Q: The target is a PEGA domain-containing protein from Alcaligenaceae.

Target sequence: MAPQEEAPKPKPVPVLVRLDIRPWGEVWINGVARGISPPVKELRLIPGKYQVLLRNADLPPYRATLEVKPGKPAVISHAFQ

Starting binder: SSRDRAYFRAWMRLFREVAERYGARDAFERFLREMERNGREAMRRFFEAMRRRVGDEEEFRDIATNMSSFFEWIMERMRRRRR

The predicted pose of the binder on its target:
């Protein structure tokens, strides 16, 4: 058996989170701006609980909590008026 | 249009926030000054500044994807304005 020269560093496996935001929105996850959707259509998030903030100019922002579970794709969906 | 302006401002907010997160505010400011004269080169320089600062592969991939998405959008807008 060859010796192990490095400690295992398990990395959580990211899960796809689909974005369905109309007509568009800034996507903020835990206070970090992740993109503008569309055209960004998905995020890769490791399992955990997230504070979601969606913004579109001066329209009322949308806030939600998202739980991402291992191996279980999720969706963030919102329509601005 | 006012829709395009709001969308453009959202992209600038994203890039400003990302640049500040990685200590690249000066690179973002240069990008703003140079974008209209030579947008492709300005974007390339901003991309390189971010690449030097962002060590995590997934975080950089997300940043690069957003930069590419914005560039495609702005080039499409410029194409529509021809003639």
């Amino acid at each position: 058996m060859a010796p192990q020269e490095e400690a295992p560093k398990p990395k959580p496996v990211p899960v796809l989170v689909r974005l369905d935001i109309r007509p568009w929105g800034e996507v903020w996850i835990n206070g970090v701006a992740r993109g503008i959707s569309p055209p960004v259509k998905e995020l890769r998030l490791i399992p955990g609980k997230y504070q979601v903030l969606l913004r579109n100019a001066d329209l009322p922002p949308y806030r939600a909590t998202l739980e991402v579970k291992p191996g279980k794709p999720a969706v963030i969906s919102h329509a601005f008026q | 249009s006012s829709r395009d302006r709001a969308y453009f401002r959202a992209w600038m907010r994203l890039f400003r926030e990302v640049a500040e997160r990685y200590g690249a505010r000066d690179a973002f400011e240069r990008f703003l000054r140079e974008m209209e004269r030579n947008g492709r080169e300005a974007m390339r320089r901003f991309f390189e500044a971010m690449r030097r600062r962002v060590g995590d592969e997934e975080e950089f991939r997300d940043i690069a994807t957003n930069m590419s998405s914005f560039f495609e959008w702005i080039m499409e807008r410029m194409r529509r304005r021809r003639r």

All structures and binding effects here are computed predictions, not measurements.

The binder's R13 forms a salt bridge with the target's E26 and lies against W28, near the positive R55. Its S69 grazes target P39. What does R13E+S69A do?

A: It ranks worse. A69 settles against P39, but E13 loses the bridge and W28 and puts a negative charge beside E26. That repulsion probably outweighs the gains, though the substitutions aren't separated.

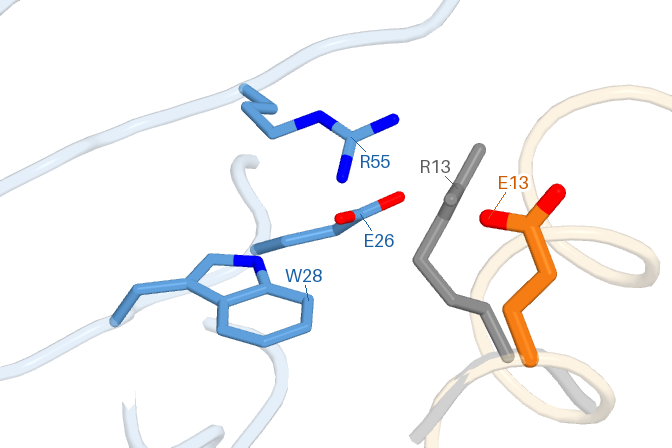
R13E near target E26, W28 and R55, with the old side chain gray, the new one orange and target residues blue. Only one of the repeated predictions is pictured each time, with dashes for its possible hydrogen bonds; only those that persist from model to model count as bonds in the text.

Q: Binder R21 rests on the target's V32. How does R21K fare?

A: Worse than the baseline. Lysine keeps the charge but only brushes V32, so arginine's longer reach may matter. A salt bridge also appears between binder E58 and target R44, without rescuing the variant.

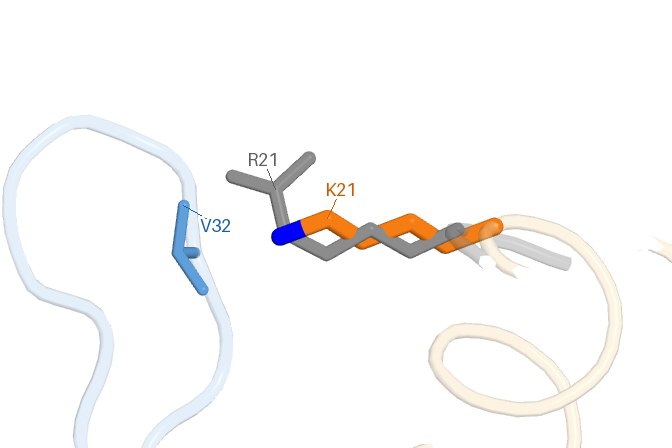
R21K beside target V32.

Q: Binder E17 shares the target's W28 with R13, the partner of E26. What about R13W+E17Q?

A: That ranks far worse. W13 hardly reaches E26 or W28, and Q17 has no lasting contact. Losing both the salt bridge and the cover over W28 is the likely cost.

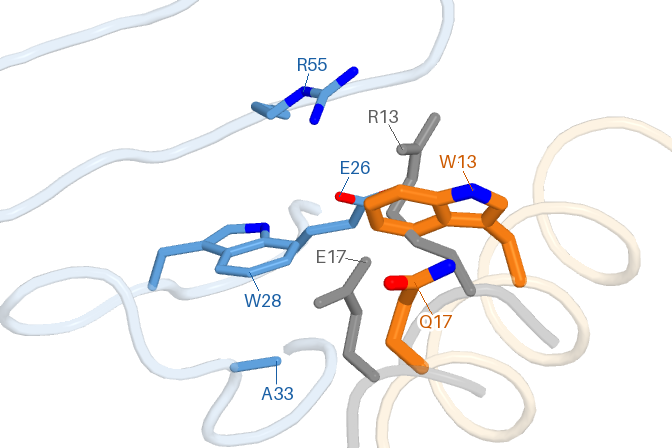
R13W+E17Q with target E26, W28, A33 and R55.

Q: The binder's W11 lies across target I36 and P39. And W11Q?

A: The ranking falls sharply. Q11 keeps I36 but loses P39, and binder N66 loses its hydrogen bond to the backbone of target R34. A smaller, polar side chain seems a poor replacement for a broad ring on this nonpolar patch.

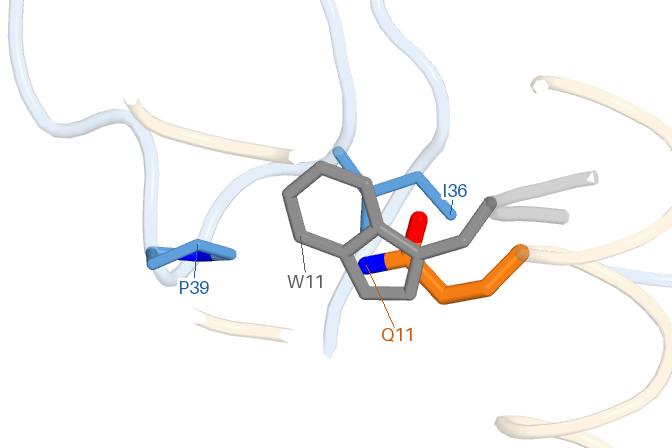
W11Q with target I36 and P39.

Q: A6G+R21A changes a binder alanine that skims target W24 and A57, plus the arginine on V32. What happens?

A: It ranks much worse. G6 only skims W24, A21 leaves V32, and binder L14 slips off target G35. The lost V32 contact echoes R21K, but glycine may also loosen the first helix.

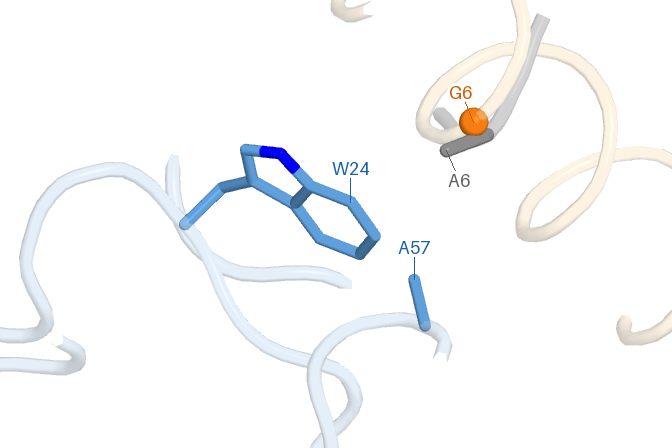
A6G with target W24 and A57.

Q: Next to A6, binder Y7 sits against target W24 and I36 and hydrogen-bonds to the backbone of P38. How about A6V+Y7H?

A: Far worse, with no reliable placement of the binder. Histidine may be too short to do tyrosine's jobs, and valine is less suited to helices than alanine. Either could be responsible.

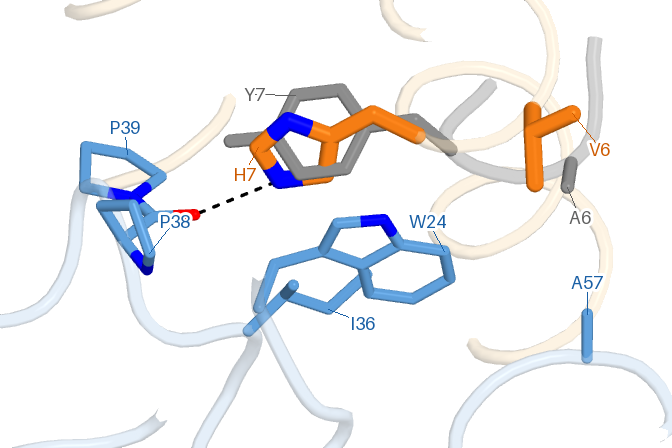
A6V+Y7H with target W24, I36, P38, P39 and A57.

Q: In the baseline, E58 on the binder's fourth helix has no consistent target contact. What comes of E58L?

A: A much worse ranking. L58 meets target P14, and other contacts appear, including a salt bridge from binder D62 to target R44. These gains don't explain the drop, though removing a negative charge near R44 might contribute.

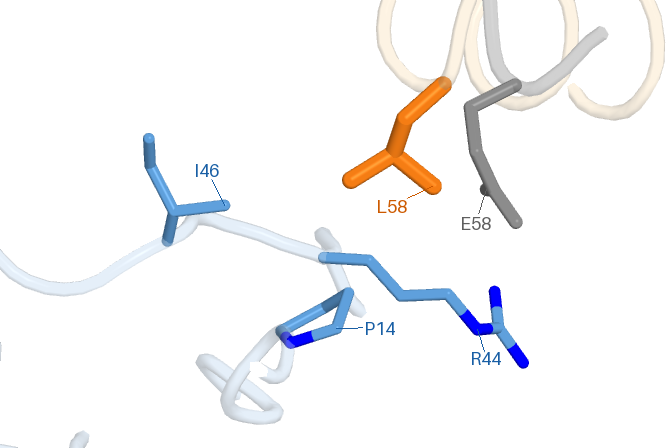
E58L with target P14, R44 and I46.

Q: Binder N66 hydrogen-bonds to the backbone of target R34, while A6 lightly touches W24 and A57. What does A6I+N66L give?

A: It ranks far worse, and the binder docks differently, with I6 against target Q51 and L66 against I46. Leucine's side chain cannot hydrogen-bond, which may help dislodge the original arrangement.

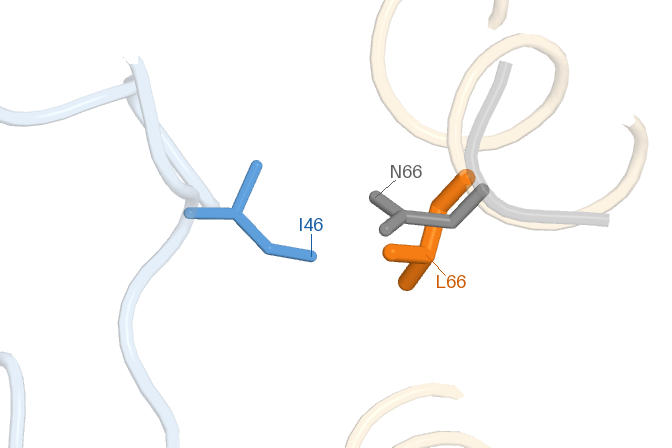
N66L near target I46, with the baseline binder overlaid on the variant's pose.

Q: Back at the binder tryptophan covering target I36 and P39, what about W11N?

A: This ranks far worse too, and the binder's position is uncertain. Like glutamine, asparagine probably offers too little nonpolar surface for the patch.

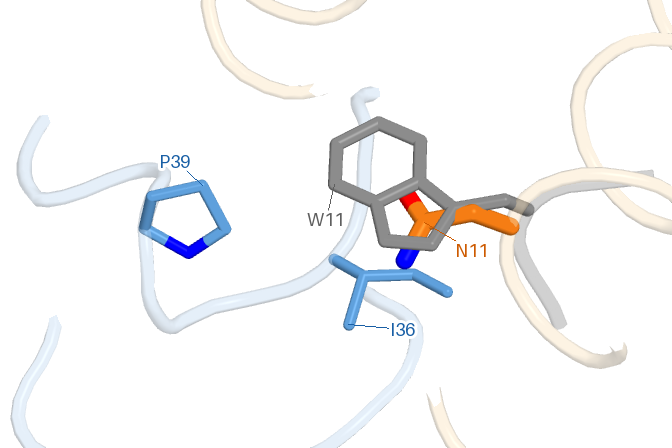
W11N with target I36 and P39.

Q: R13Y replaces the binder arginine that pairs with target E26 and leans on W28. The result?

A: Much worse, and no dependable pose emerges. Glutamate, tryptophan and tyrosine here all remove the positive charge, and all those variants rank worse, suggesting that E26 needs a charged partner.

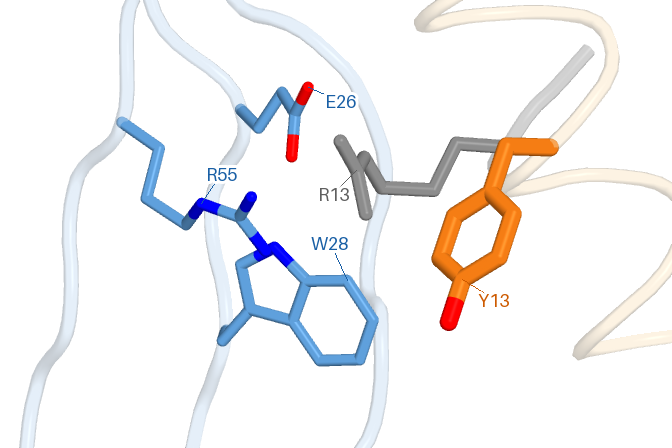
R13Y with target E26, W28 and R55.

Q: How does A6I do alone, at the binder position that grazes target W24 and A57?

A: It ranks worse, although I6 makes fuller contact with W24. A side chain branched so near the backbone may sit poorly in this helix. The drop is smaller than with A6I+N66L, implicating N66L in that variant's larger fall.

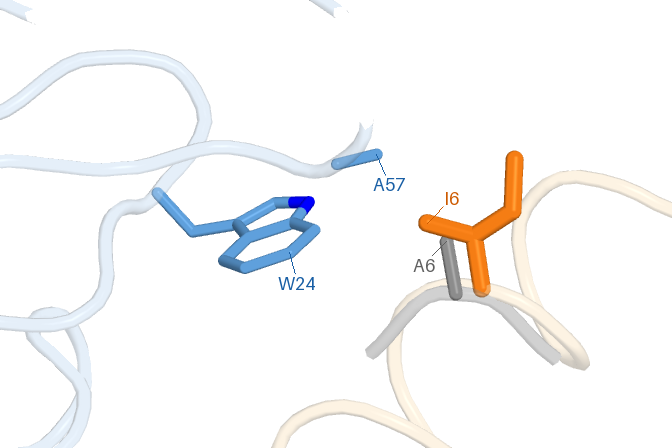
A6I with target W24 and A57.

Q: Neither I63 nor M78, in the binder's fourth helix, steadily touches the target. What about I63V+M78A?

A: It ranks better and becomes the baseline. Neither new residue engages the target, but binder E58 forms a salt bridge with target R44. Smaller side chains may let the helix settle differently. That bridge also appears in worse variants, though, so the cause is unclear, and neither substitution can take sole credit.

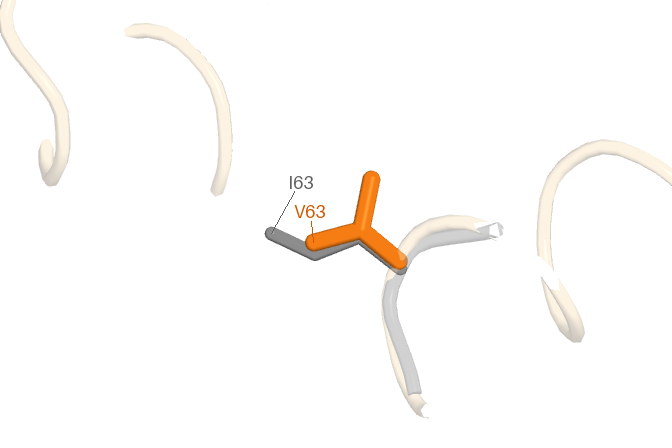
I63V, with no target residue close enough to draw.

Q: Binder L14 lies over target A33 and G35. How does L14Y compare?

A: This variant ranks better, so Y14 joins V63 and A78 in the baseline. Tyrosine spans A33, R34 and G35, and binder E17 now reaches A33 too. Alanine and glycine leave the target's strand exposed, which plausibly suits a broad, flat ring.

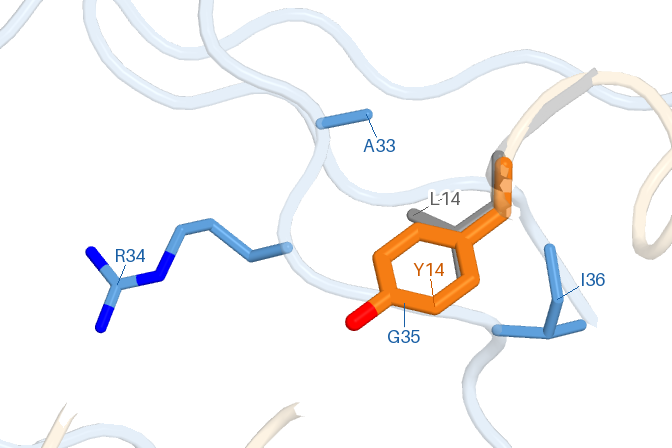
L14Y with target A33, R34, G35 and I36.

Q: W11Q+R25G changes the binder tryptophan on target I36 and P39, plus a second-helix arginine with no regular target contact. What happens?

A: It ranks far worse. G25 stays off the target, while Q11 again loses P39 and N66 its backbone hydrogen bond. Binder R13 also fits less closely against target E26. Given its earlier result alone, W11Q is probably enough to explain this.

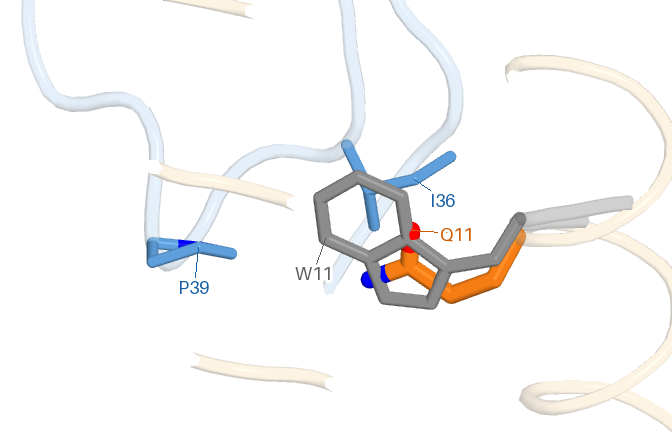
W11Q on the updated baseline, with target I36 and P39.

Q: S2, at the binder's tip, has no stable target contact. And S2R?

A: The ranking is about the same, so the baseline stays. The arginine finds no partner either, which likely explains the indifference.

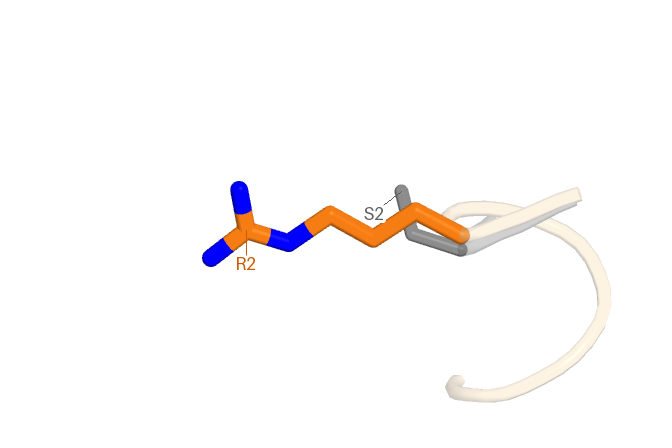
S2R, with no target residue near enough to show.

Q: Binder M67 follows N66 but makes no sustained target contact itself. What does M67L do?

A: It ranks worse. L67 stays off the target, while N66 gains contact with target G35 and a hydrogen bond to the I36 backbone. The contacts don't account for the decline; altered packing within the binder is one possibility.

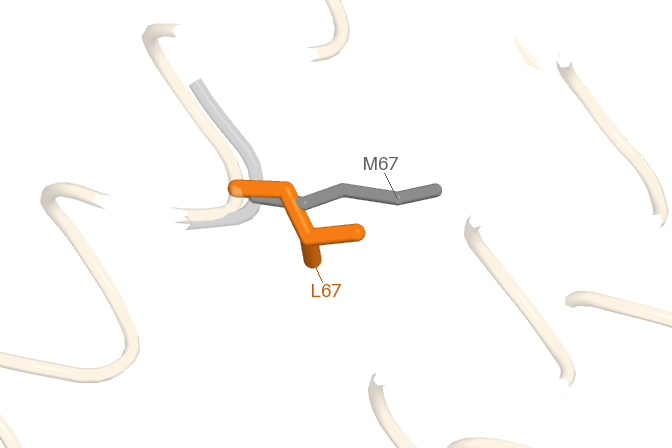
M67L, with no target residue within drawing range.

Q: In the current baseline, binder A6 rests on target W24, and R61 has no persistent contact. How about A6N+R61H?

A: It ranks about level and isn't kept. N6 touches both W24 and A57, while H61 stays clear. Position 6 apparently can hold something larger than alanine, unless the substitutions offset each other.

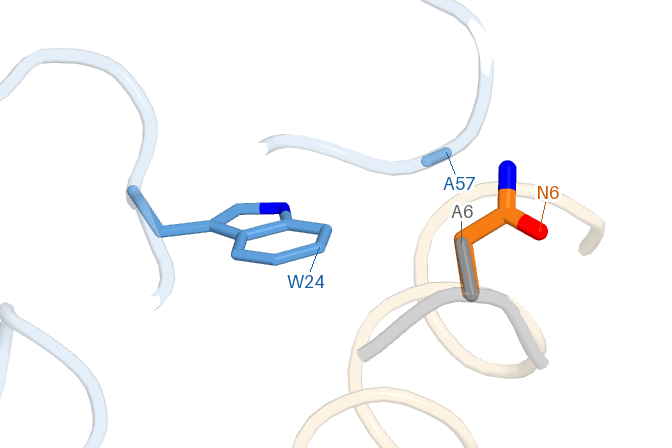
A6N with target W24 and A57.

Q: Which design is best overall?

A: The one carrying L14Y+I63V+M78A. It ranks better than the start, and its interface is predicted with confidence.

Final binder: SSRDRAYFRAWMRYFREVAERYGARDAFERFLREMERNGREAMRRFFEAMRRRVGDEEEFRDVATNMSSFFEWIMERARRRRR

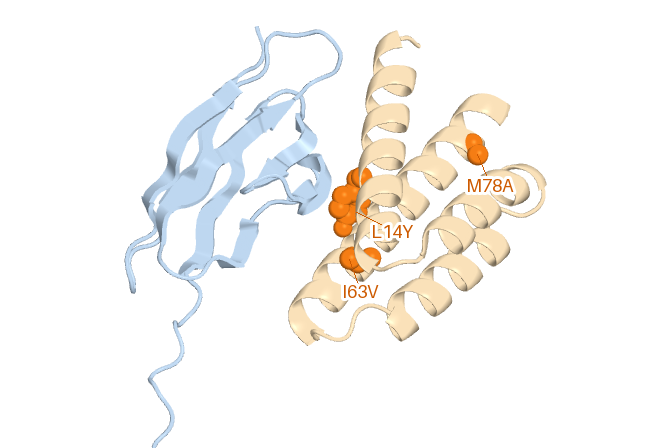
The final complex, with the target pale blue, the binder pale orange and side chains that differ from the start as orange spheres.

Q: What does this target want from a binder?

A: The predictions favor aromatic side chains along the binder's first helix: Y7 on target W24, I36 and the P38 backbone, W11 over I36 and P39, and Y14 along A33 to G35. They also favor arginine at binder position 13 for target E26 and W28, and at 21 for V32. Binder A10 and E17 fill out that face, against target W24 and W28 respectively.

On the fourth helix, the favored design has acidic E58 and D62 facing target R44 and R34, and N66 hydrogen-bonding to the R34 backbone. The support for Y7, E17 and N66 comes only from paired substitutions, and A10 and D62 are never varied.

The predictions argue against smaller polar residues at binder position 11, losing the positive charge at 13, shortening 21, isoleucine at 6, and leucine at 58, 67 or probably 66. Extra contacts alone don't ensure stronger predicted binding, and residues away from the interface can still shift the ranking.